The binder covers a patch of loops and strands on its target, a gamma carbonic anhydrase family protein. A loop rich in valine and proline forms the core of the patch, flanked by a leucine on a nearby strand and by several polar and charged side chains.

Target sequence: MIRSYRGHTPQIPSSCYIDLSAQILGDVVLGERSSVWMNAVLRGDVNSIRVGSCSNVQDCAVLHGQRNLYPVIVGDWVTIGHNATVHGCVVEDMCVIGMGARVLNNSRIGEGCIIAAGSVVPEHTVVPPRTLWAGVPAKLRREITDKDRALIREYAQNYLDYVDIYMSNPPKEL

Starting binder sequence: SGEEEREEAARELRMLQNVLAYIRAYVAGAREKVRETGSEEAVAILRQMQENEREAERELREHIAEQAAKQ

The 71-residue minibinder meets this surface with two helices. On helix 1, M15, V19, Y22, I23 and Y26 together cover target R108, V126, P128, P129, L140 and E143. On helix 2, E41, I45, Q48 and N52 reach target L69, Y70, H124 and V126. All structures and outcomes here come from prediction, and none has been measured. Each candidate is a binder mutation made in, and compared with, the working design, meaning the best one so far.

## Candidate 1: R11E

R11, on helix 1, only grazes target E143. Reversing its charge leaves predicted binding essentially unchanged. E11 makes no lasting contact with the target, suggesting that this position contributes little. The working design keeps R11.

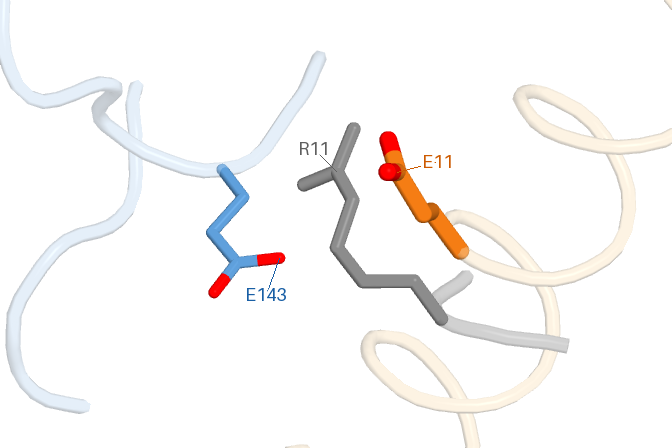
R11E beside target E143, with the old side chain in gray, the new one in orange and the target residue in blue. Throughout, dashed lines are the polar contacts of just the one model drawn; the discussion ignores those that don't recur across predictions.

## Candidate 2: Y26V

Y26, on helix 1, lies against target R108 and V126 and hydrogen-bonds to the arginine. With valine here, the candidate is predicted to bind worse. It cannot be placed reliably on the target, perhaps because a short, branched side chain lacks the ring's reach. Y26 stays.

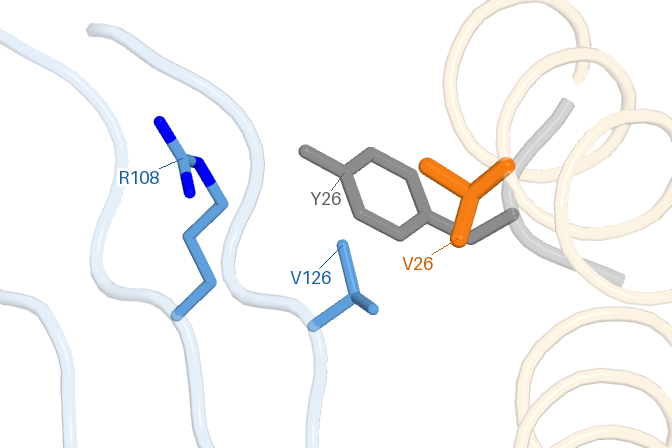
Y26V with target R108 and V126.

## Candidate 3: L16V

This mutation shortens L16, a helix 1 residue that just brushes target L140. The predicted effect is negative, and no dependable binding arrangement emerges. So faint a contact does not explain the loss, although valine's lower preference for helices may contribute. L16 is retained.

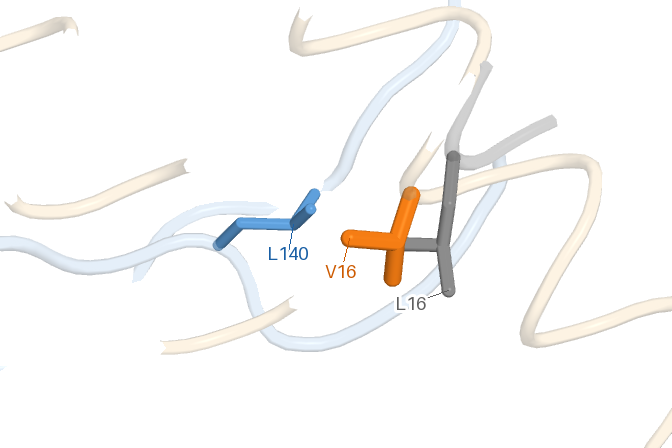
L16V near target L140.

## Candidate 4: E59Q

E59, on helix 2, has no stable contact with the target. Exchanging its carboxylate for an amide greatly improves predicted binding. Q59 rests against target L140 and hydrogen-bonds to its backbone. A likely reason is that glutamine can donate a hydrogen bond, which charged glutamate cannot, and is easier to bury beside a leucine. Although the hydrogen bond from binder Y26 to target R108 disappears, E59Q enters the working design.

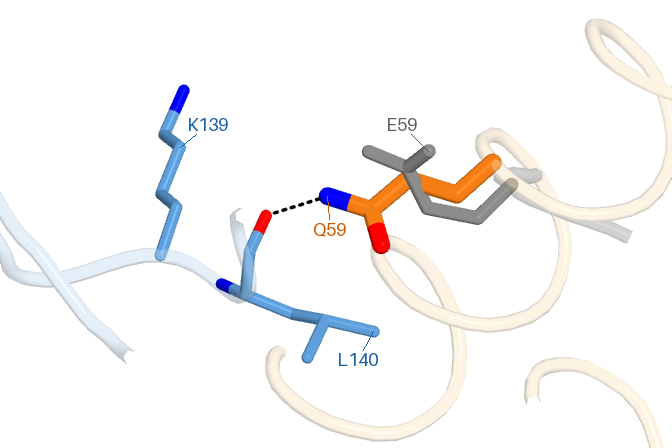
E59Q with target K139 and L140.

## Candidate 5: M49R

M49, on helix 2, makes only glancing contact with target H124 and V126. The arginine candidate is predicted to bind better. R49 settles against target V126, probably using the hydrocarbon part of its side chain while its charged tip remains in polar surroundings. The working design now carries M49R+E59Q.

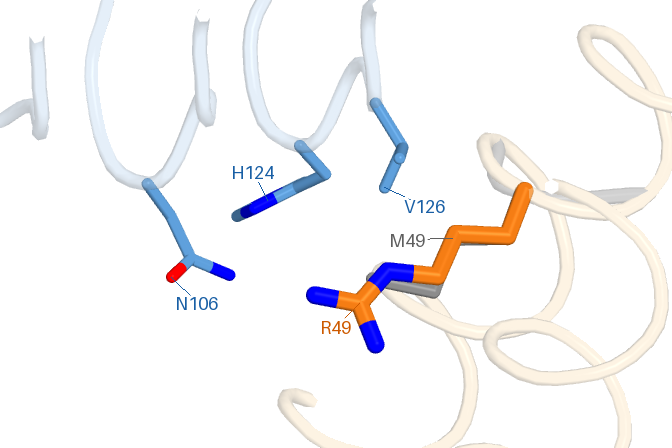
M49R with target N106, H124 and V126.

## Candidate 6: N52W

N52, on helix 2, hydrogen-bonds to the backbone of target V126. When tryptophan replaces it, predicted binding is sharply reduced, and the binder's placement becomes uncertain. The indole is probably too bulky to sit so close to the target backbone, and it cannot reproduce the amide's geometry. The mutation is dropped.

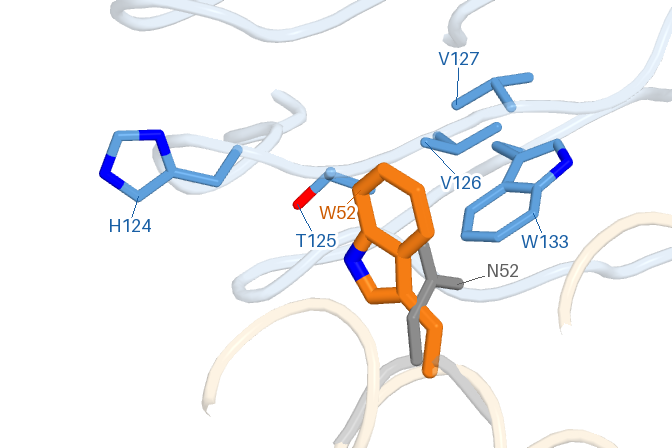
N52W superimposed on the earlier design's pose, with target H124, T125, V126, V127 and W133.

## Candidate 7: N52Q

The same asparagine, bonded to the backbone of target V126, is now lengthened by one methylene group. The predicted effect is about neutral. Q52 preserves the hydrogen bond and touches target T125 and V126, while binder I23 loses contact with target P128. The position appears to accept an amide of either length, and the working design keeps N52.

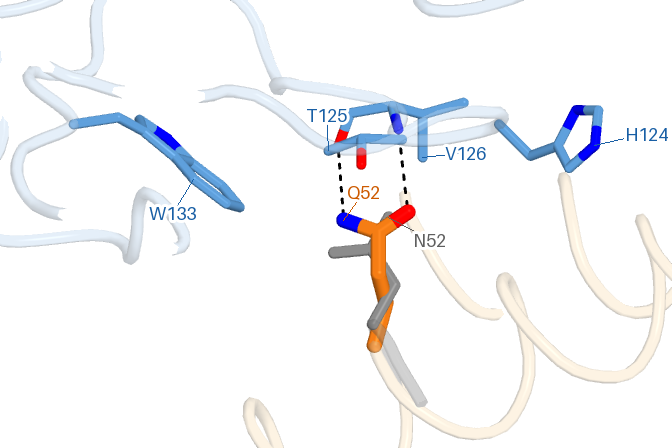
N52Q with target H124, T125, V126 and W133.

## Candidate 8: I23Y

Tyrosine replaces I23, which sits on helix 1 against target P128. This candidate is predicted to bind far worse and yields no trustworthy model of the complex. A space that suits isoleucine may be too tight for a long ring with a polar tip. I23 remains.

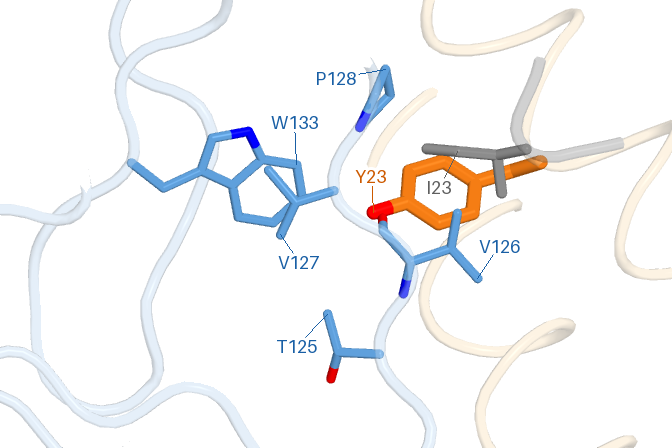
I23Y overlaid on the earlier design's pose, with target T125, V126, V127, P128 and W133.

## Candidate 9: I45N

I45, on helix 2, leans on target H124. Changing it to asparagine has a strongly negative predicted effect, leaving the binder without a well-defined position. An amide may be costly to bury here without a hydrogen-bond partner, and asparagine is also a poor helix former. The mutation is not carried forward.

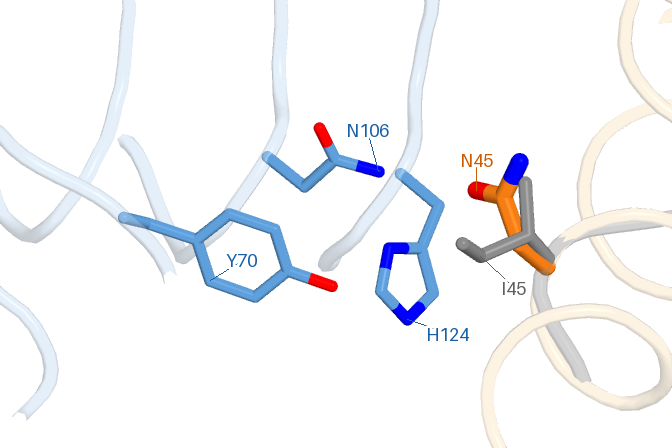
I45N placed on the earlier design's pose, with target Y70, N106 and H124.

## Candidate 10: Y22Q

Y22, on helix 1, spreads across target V126, P128 and P129. With glutamine in its place, predicted binding is much reduced. Q22 reaches only target P128. Aromatic rings stack well against prolines, and a narrow, polar side chain seems unable to cover the same surface. Y22 is kept.

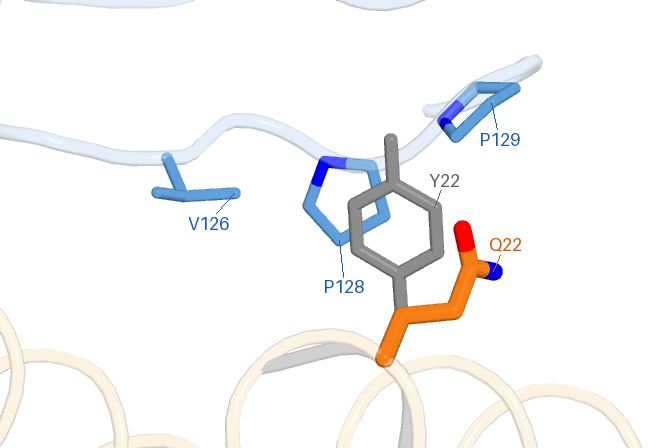
Y22Q with target V126, P128 and P129.

## Candidate 11: Y26K

In the working design, Y26 still contacts target R108 and V126. Lysine here is predicted to make binding far worse, and no reliable bound arrangement is found. Repulsion from target R108 may contribute, but valine also fares poorly, so loss of the ring is the likelier common cause. Tyrosine stays.

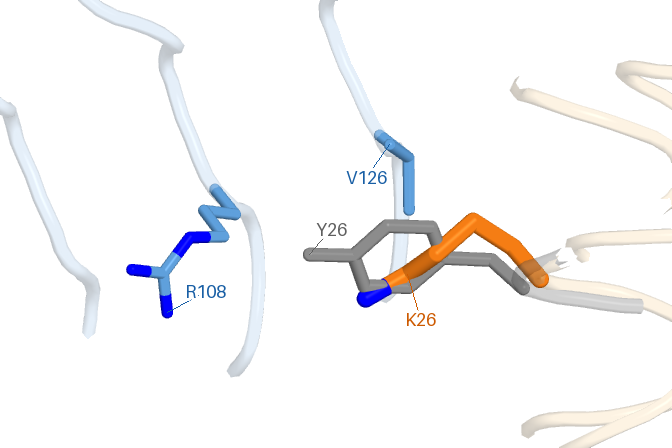
Y26K superimposed on the earlier design's pose, with target R108 and V126.

## Candidate 12: I45A

This mutation trims I45, which touches target H124, to a methyl group. The predicted effect is positive. A45 maintains the histidine contact, and binder E41 now also presses against target Y70. Alanine may let the helix fit more snugly, and unlike asparagine it is nonpolar and favors helices. The working design becomes I45A+M49R+E59Q.

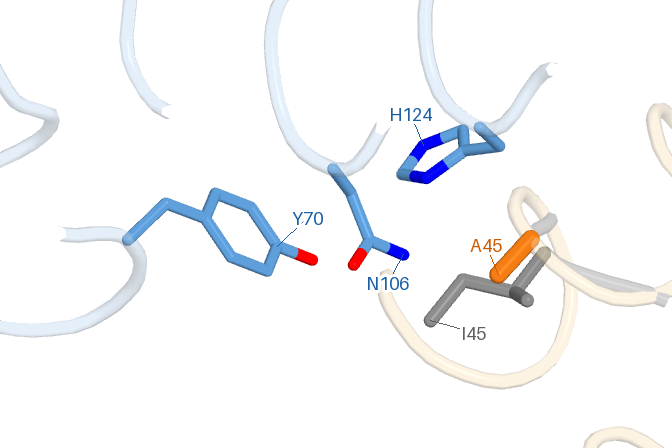
I45A with target Y70, N106 and H124.

## Candidate 13: R49D

R49 now hydrogen-bonds to the backbone of target H124 as well as lying against target V126. Substituting aspartate greatly reduces predicted binding, and the complex can no longer be modelled with confidence. Shorter than both arginine and methionine, aspartate probably offers the valine little nonpolar surface, and it cannot donate the hydrogen bond. R49 is retained.

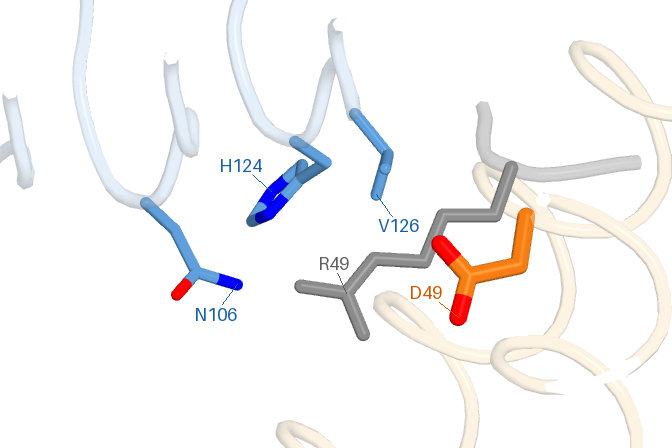
R49D with target N106, H124 and V126.

## Candidate 14: E41W

E41, on helix 2, contacts target L69 and Y70 and hydrogen-bonds to the tyrosine. The tryptophan candidate is predicted to bind much worse. W41 touches only target L69, suggesting that added hydrophobic bulk cannot make up for the lost interaction with target Y70. The working design keeps E41.

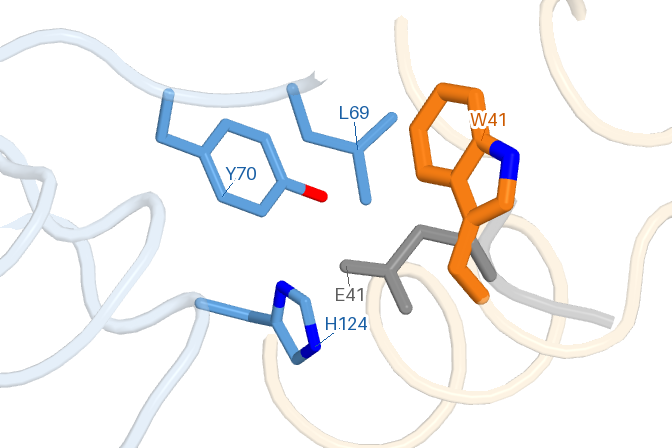
E41W with target L69, Y70 and H124.

## Candidate 15: M15K

Lysine replaces M15, which rests against target L140 and E143 from helix 1. The predicted effect is strongly negative, and where the binder sits becomes unclear. Lysine could in principle pair with the glutamate, but methionine's uncharged contact with the leucine appears to matter more. M15 stays.

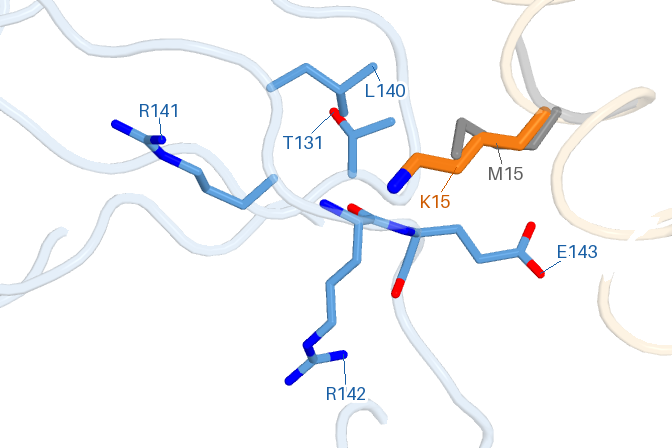
M15K overlaid on the earlier design's pose, with target T131, L140, R141, R142 and E143.

## What the target wants from a binder

The best design overall is candidate 12, carrying I45A+M49R+E59Q. It is predicted to bind far better than the starting binder. Its interface is modelled with confidence and again includes the hydrogen bond between binder Y26 and target R108.

Final binder sequence: SGEEEREEAARELRMLQNVLAYIRAYVAGAREKVRETGSEEAVAALRQRQENEREAERQLREHIAEQAAKQ

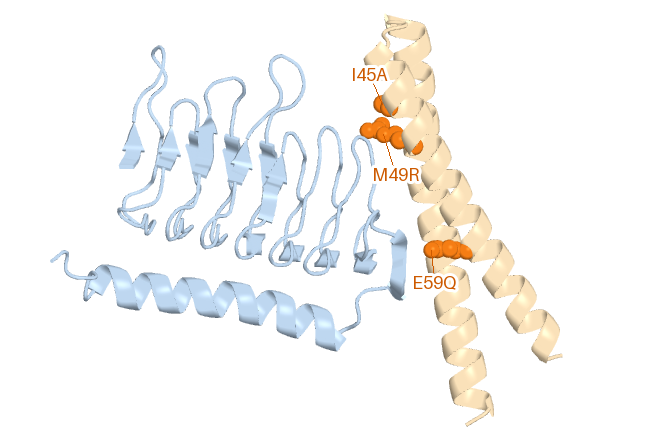
The whole final complex, with the target in pale blue, the binder in pale orange and the side chains changed by I45A+M49R+E59Q as orange spheres.

On binder helix 1, the predictions favor a closely fitted, largely nonpolar face. Aromatic rings at positions 22 and 26 cover target V126, P128, P129 and R108. Medium-sized hydrophobic side chains at 15 and 23 meet target L140 and P128, respectively. Binder V19 touches both of these, though no candidate tests it.

On binder helix 2, they favor side chains that hydrogen-bond to the target's backbone: arginine at 49 for H124, an amide at 52 for V126 and glutamine at 59 for L140. Glutamate at 41 suits target Y70, and a small nonpolar residue at 45 suits target H124.

The changes they disfavor in the binder are removing the rings at 22 or 26, introducing large aromatics at 23, 41 or 52, and placing acidic residues at 49 or 59. Lysine at 15, valine at 16 and asparagine at 45 are likewise predicted to weaken binding.